# Reshaping a minibinder for a DUF2846 domain-containing protein

The starting design is an 84-residue helical minibinder that rests its first two helices against the strands and neighbouring loops of its target, a DUF2846 domain-containing protein from Alphaproteobacteria. All structures here are predicted, and all outcomes are computed from their interfaces rather than measured.

Target sequence: MRKLLVAVALLMLAGCSENSVWWKANNAWGTGTFPVSNPGQAALYIVREPAQPDAPPINITMGRQPVGSIVSPNYMRLDLAPKLYDLRAYGPQSNSELIITVAPGQTRFFLAQLTPNGGAELLELSQEQGRKLARKGERLYTPEIDASTDGS

Starting design: HLSPEERLEILREAVLAGIATVFEEKGVKQESAREVLDLIDDGKLDKKALEDINAILSEPDSEKRAERLFDYFEENFGIKVETN

Predicted complex (target, then binder):
Amino acid sequence: MRKLLVAVALLMLAGCSENSVWWKANNAWGTGTFPVSNPGQAALYIVREPAQPDAPPINITMGRQPVGSIVSPNYMRLDLAPKLYDLRAYGPQSNSELIITVAPGQTRFFLAQLTPNGGAELLELSQEQGRKLARKGERLYTPEIDASTDGS
Amino acid sequence: HLSPEERLEILREAVLAGIATVFEEKGVKQESAREVLDLIDDGKLDKKALEDINAILSEPDSEKRAERLFDYFEENFGIKVETN
Repeated sequence: MRKLLVAVALLMLAGCSENSVWWKANNAWGTGTFPVSNPGQAALYIVREPAQPDAPPINITMGRQPVGSIVSPNYMRLDLAPKLYDLRAYGPQSNSELIITVAPGQTRFFLAQLTPNGGAELLELSQEQGRKLARKGERLYTPEIDASTDGS
Repeated sequence: HLSPEERLEILREAVLAGIATVFEEKGVKQESAREVLDLIDDGKLDKKALEDINAILSEPDSEKRAERLFDYFEENFGIKVETN
């Protein structure tokens, strides 16, 4: 009975291993390179500083659109049409909002960190500091951010 | 050949980008930026407002451009745009 459970777990790990190779190749493609914005767009990096091994994830939304979860010490890159955005970071108990303005050709780095009261906050970093922290982790997959305006 | 809807969307995209550029250049305060974002998300920038702001954004002097843009938000929407 215990040998059967171990064999099932190994088979699941083997299956995940094959899909993991594909996932890691895609993820590693962008990790640690920090390209500038695409022409006519802005680039936004959201970085999670190295933290305690069991620190909870920080969930990110852009307006009403979910972006993903950042586990320390990983980061995200968002390609954005230039406009105002409502960027939110969620901790286990609360969230914070930051209205960001992004201009064409801009690249900006933000630190996402947990607050002592179970929230999360976003703090802008210099590009040098943002890249330094982001190199400590991997680039996470993010969806394309909807640039359409109200009702479109 | 662009449809009227496509021309309006191009105008809207240009205007929203221009607003963001001015707000970044001048360091607009979070509360003011929130009010303007709410205005935009509520669909309050109609075609006339987009055309008016686009004309303001064509002002070559960056200080005059910002002053006229902030005045426009205050005069037409009651939003006093403040900077840090």

On binder helix 1, L16 and A20 lie against target K83, A17 against P82 and F23 against L84. Binder E24 hydrogen bonds to target T101 and Q106 and forms a salt bridge with R108. Helix 2 gathers Q30, A33, R34 and L37 around target I99. This is the first baseline, the best design so far, against which the next is compared.

## A33K

What does A33K do on helix 2? Computed binding goes up sharply. The alanine touches only target I99, while the lysine spans L84, I99 and T101 and hydrogen bonds to the I99 backbone. Its long carbon chain and polar tip probably suit this partly greasy, partly polar patch, though the binder also shifts position. A33K joins the baseline.

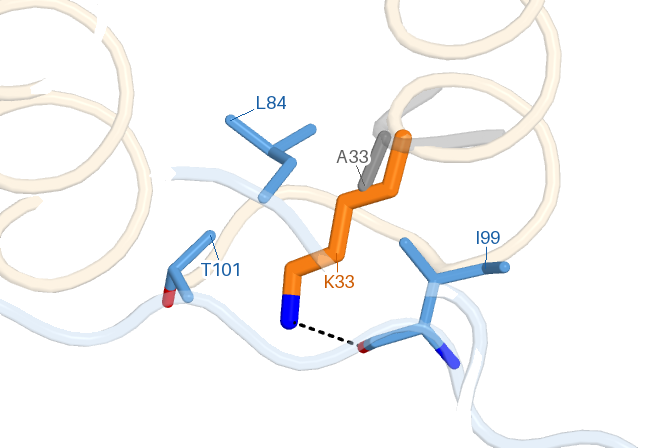
A33K beside target L84, I99 and T101, with the old side chain gray, the new one orange and target residues blue. In every panel, a dashed line is a polar contact in that particular model; only those that persist from model to model count as bonds in the text.

## E24Y+Q30Y

How do two tyrosines, E24Y+Q30Y, fare? They make a far poorer predicted binder, with no reliable placement on the target. In the baseline, binder E24 bonds with target T101 and R108, and binder Q30 hydrogen bonds to the I99 backbone. Bulky rings may disrupt these polar links, but either mutation could be responsible.

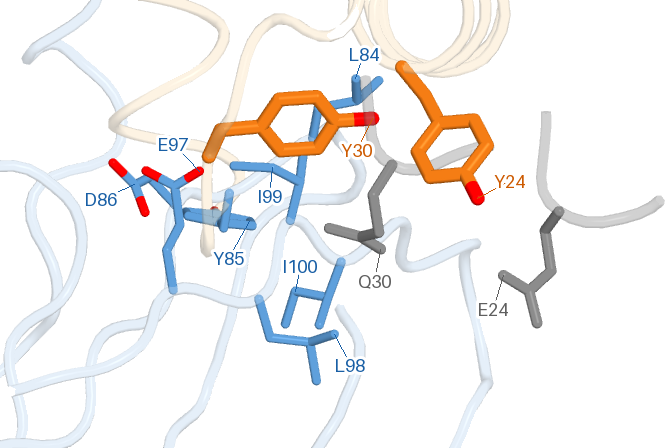
E24Y+Q30Y with target L84 to D86 and E97 to I100.

## Q30W

What about Q30W alone? Computed binding goes down steeply, and the binder's position becomes uncertain. Glutamine both leans on target I99 and bonds to its backbone. A flexible amide is a natural partner for a strand's exposed backbone, and a rigid tryptophan probably cannot match that geometry.

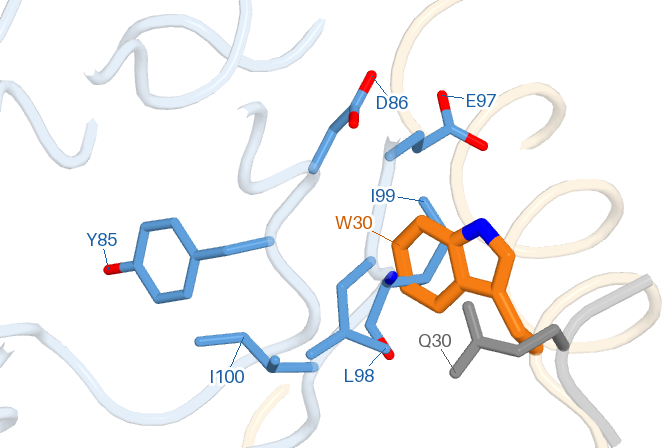
Q30W with target Y85, D86 and E97 to I100.

## F23R+K33S

What follows from F23R+K33S? The design is a much poorer predicted binder and has no dependable docking position. Binder F23 and K33 both cover target L84 in the baseline. Putting a charge beside that leucine could hurt, as could shortening the lysine that reaches I99 and T101.

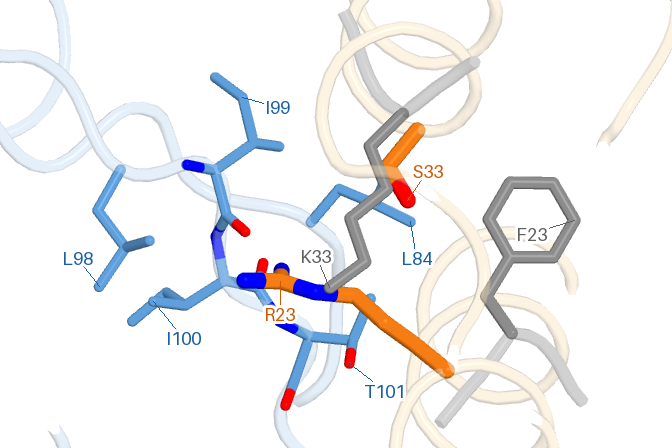
F23R+K33S with target L84 and L98 to T101.

## A20L

How does helix 1 respond to A20L? Computed binding goes down a long way. The baseline's alanine sits against target K83 with just a methyl group, so leucine may be too large for the gap. This is an inference, since the new complex is too uncertain to inspect.

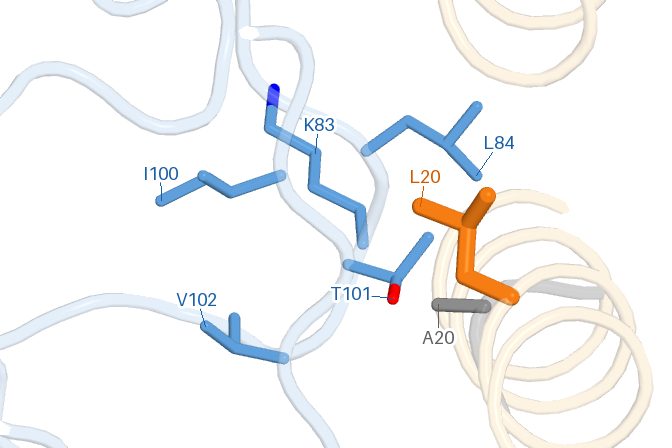
A20L with target K83, L84 and I100 to V102.

## A20W

And A20W, at the same position? This too is a far poorer predicted binder, without a trustworthy placement. An aromatic ring can lie along a lysine such as target K83, but both larger replacements for alanine fare badly, suggesting a shortage of room.

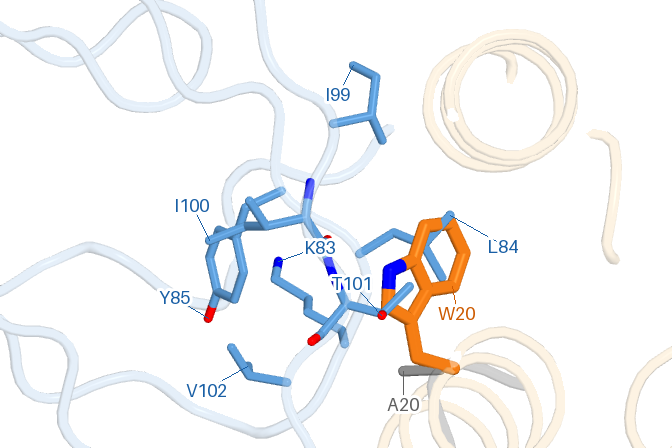
A20W with target K83 to Y85 and I99 to V102.

## F23A+L37A

What happens with two alanines, F23A+L37A? Computed binding goes down heavily, and no clear arrangement emerges. In the baseline, binder F23 contacts target L84, while binder L37 nestles among L84, Y85, D86 and I99. Trimming both likely strips away hydrophobic packing, though their separate contributions are unknown.

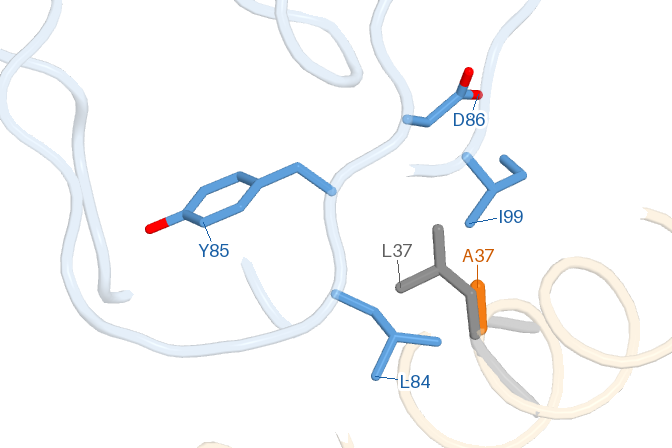
L37A with target L84, Y85, D86 and I99.

## I10A+E24S

Where does I10A+E24S lead? It gives a better predicted binder. Binder position 10 has no consistent contact with the target before or after. At 24, serine gives up glutamate's hydrogen bond to target T101 and salt bridge with R108, and only grazes T101 and Q106.

The contacts don't explain the gain. Perhaps those bonds fail to repay the cost of drawing glutamate out of water, or I10A acts within the binder. Both mutations enter the baseline alongside A33K.

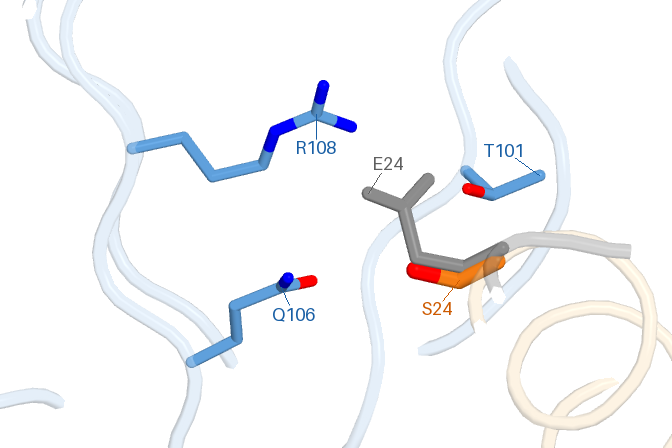
E24S with target T101, Q106 and R108.

## A17W+R34N

What does A17W+R34N bring? Computed binding goes down sharply, leaving the complex poorly defined. Binder A17 lies close enough to target P82 for their backbones to hydrogen bond, and tryptophan may force them apart. Binder R34 forms salt bridges with target D86 and E97, despite the like charge of R88 nearby, and neutral asparagine cannot replace them. Either change could account for the drop.

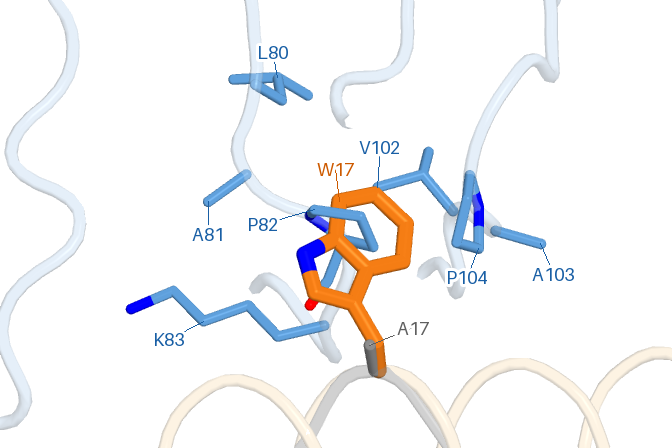
A17W with target L80 to K83 and V102 to P104.

## L16F+K33D

How does L16F+K33D compare with the baseline? It is a much poorer predicted binder that cannot be placed with confidence. Phenylalanine adds bulk where binder L16 meets target K83. Aspartate is short and cannot donate a side-chain hydrogen bond, so it probably loses lysine's hold on target I99. Neither effect is isolated here.

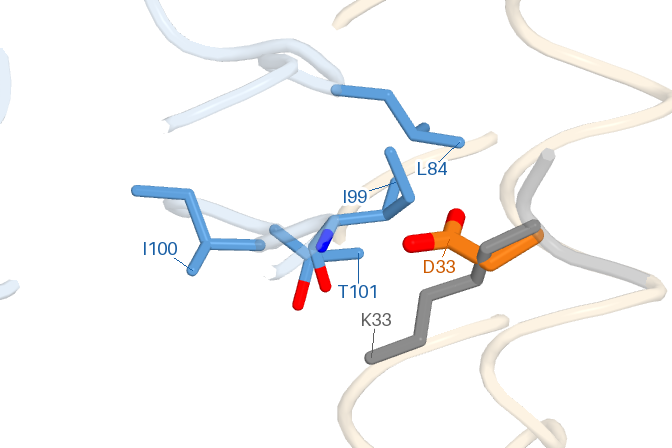
K33D with target L84 and I99 to T101.

## R12I

What is the effect of R12I? Computed binding stays about level, and the baseline keeps its arginine. That residue only brushes T149 in a target loop, and isoleucine makes no lasting contact, so there seems little to lose or gain.

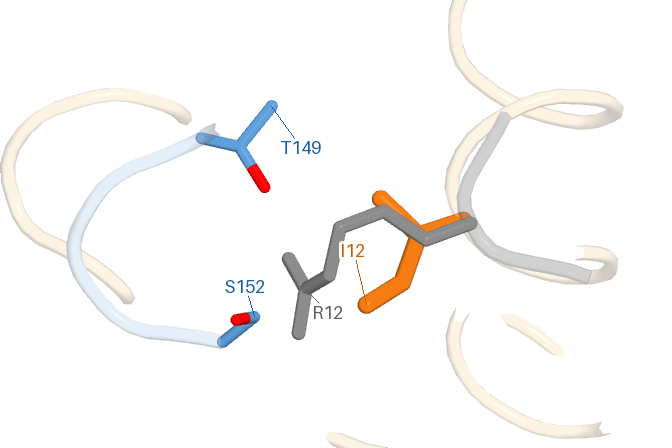
R12I with target T149 and S152.

## L16V+R34F

What comes of L16V+R34F? Computed binding goes down by a wide margin, with no reliable model of the complex. Valine has less reach toward target K83 than leucine. Phenylalanine might preserve arginine's contact with target I99, but cannot pair with the charges of D86 and E97. The loss could come from either site.

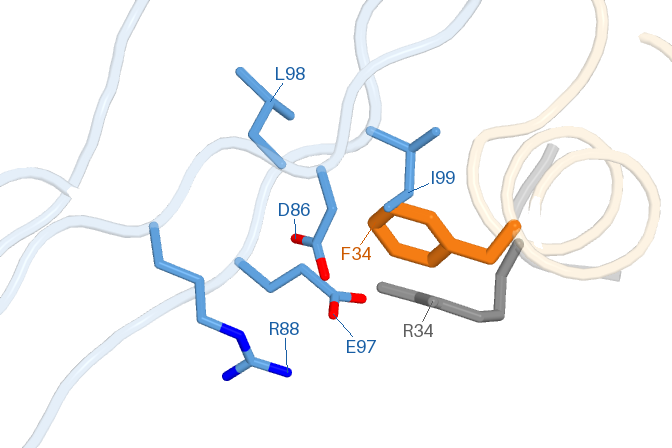
R34F with target D86, R88 and E97 to I99.

## S24A

What does removing a hydroxyl with S24A do? The result is a poorer predicted binder, so serine stays. Serine lightly contacts target T101 and Q106, whereas alanine skims only T101. A small polar group may suit these polar neighbours, although such faint contacts are a thin explanation.

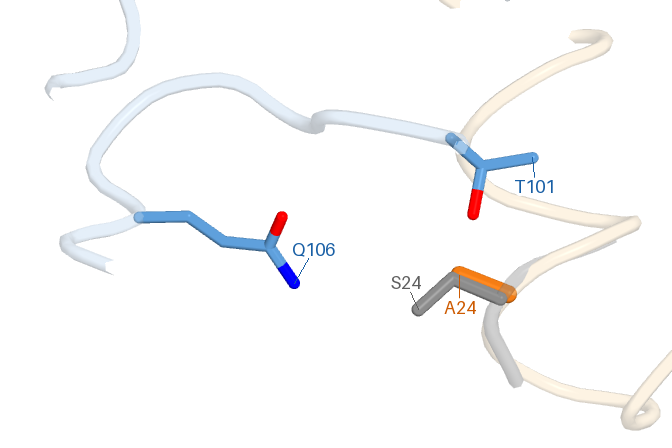
S24A with target T101 and Q106.

## A14K+F70A

How about A14K+F70A, on helices 1 and 4? Computed binding goes up, and both mutations join the baseline. Neither position holds a steady contact with the target before or after, and binder R34 even loses its salt bridge with target D86. The contacts leave this gain unexplained, though a change in how the binder's helices settle together is possible.

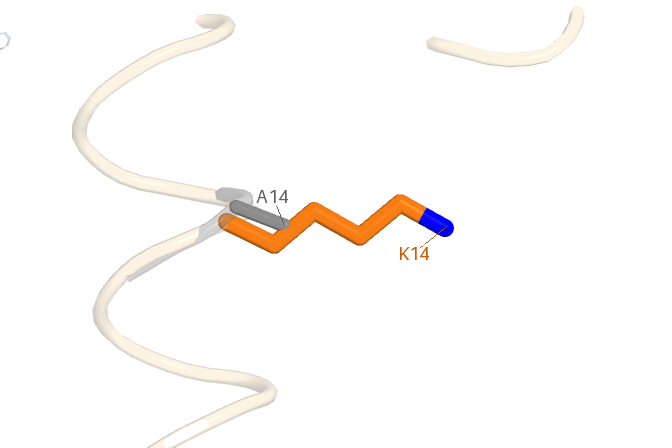
A14K, with no target residue near enough to be drawn.

## R12N+A20W

What happens when R12N+A20W is made on this baseline? It yields a far poorer predicted binder whose position is unresolved. Binder R12 now hydrogen bonds to target T149, which the shorter asparagine may not reach. Crowding near target K83 is the likelier cause, since A20W alone causes a large drop on an earlier baseline.

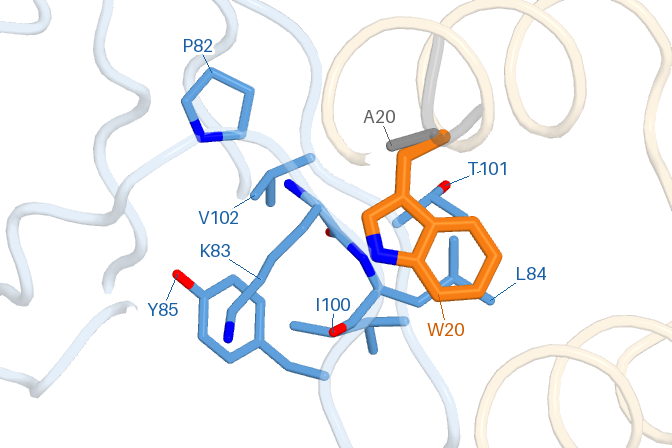
A20W with target P82 to Y85 and I100 to V102.

## I19M+Q30L

How does I19M+Q30L turn out? Computed binding goes down greatly, and the docking is uncertain. Binder I19 has only a glancing contact with target L84, while binder Q30 bonds to the I99 backbone. Leucine is close to glutamine in size but lacks its amide. Losing that bond would fit the other results at position 30, though I19M may contribute.

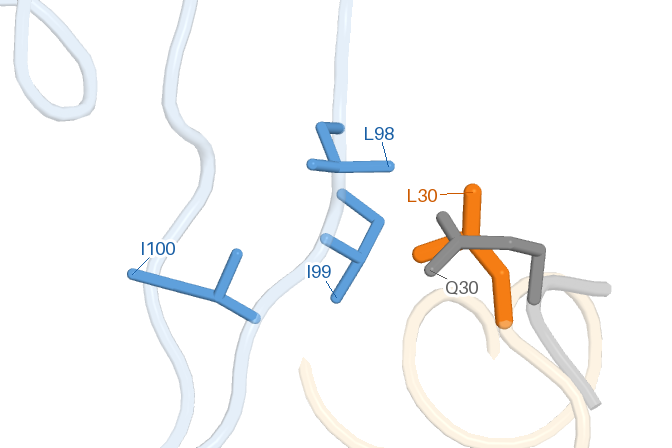
Q30L with target L98, I99 and I100.

## I10A+A14K+E24S+A33K+F70A

The best design carries I10A+A14K+E24S+A33K+F70A. It is a far better predicted binder than the starting design, and its interface is modelled with confidence.

Final design: HLSPEERLEALREKVLAGIATVFSEKGVKQESKREVLDLIDDGKLDKKALEDINAILSEPDSEKRAERLADYFEENFGIKVETN

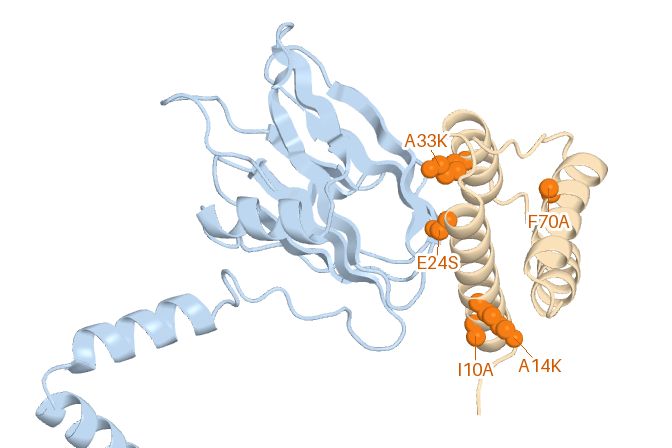
The whole final complex, with the target pale blue, the binder pale orange and side chains that differ from the start as orange spheres.

## What this target wants from a binder

The predictions favor covering target L84 and I99 while hydrogen bonding to the I99 backbone. Lysine at binder position 33 does both and is the clearest single gain. Glutamine at 30 supplies another backbone bond, and hydrophobic F23 and L37 complete the patch, although the evidence for those two comes from paired mutations.

Near target P82 and K83, the predictions favor a small alanine at binder position 20 and, less certainly, keeping A17 and L16. At 24, serine is preferred to alanine, and a salt bridge with target R108 appears dispensable. Binder R34 is retained, but its salt bridge with target D86 also seems optional.

The changes to avoid, by these predictions, are bulk at binder position 20, aromatic or greasy replacements at 30, and probably short side chains at 33 or less hydrophobic ones at 23 and 37. Positions outside the interface also deserve attention, since they can raise computed binding without any steady contact with the target.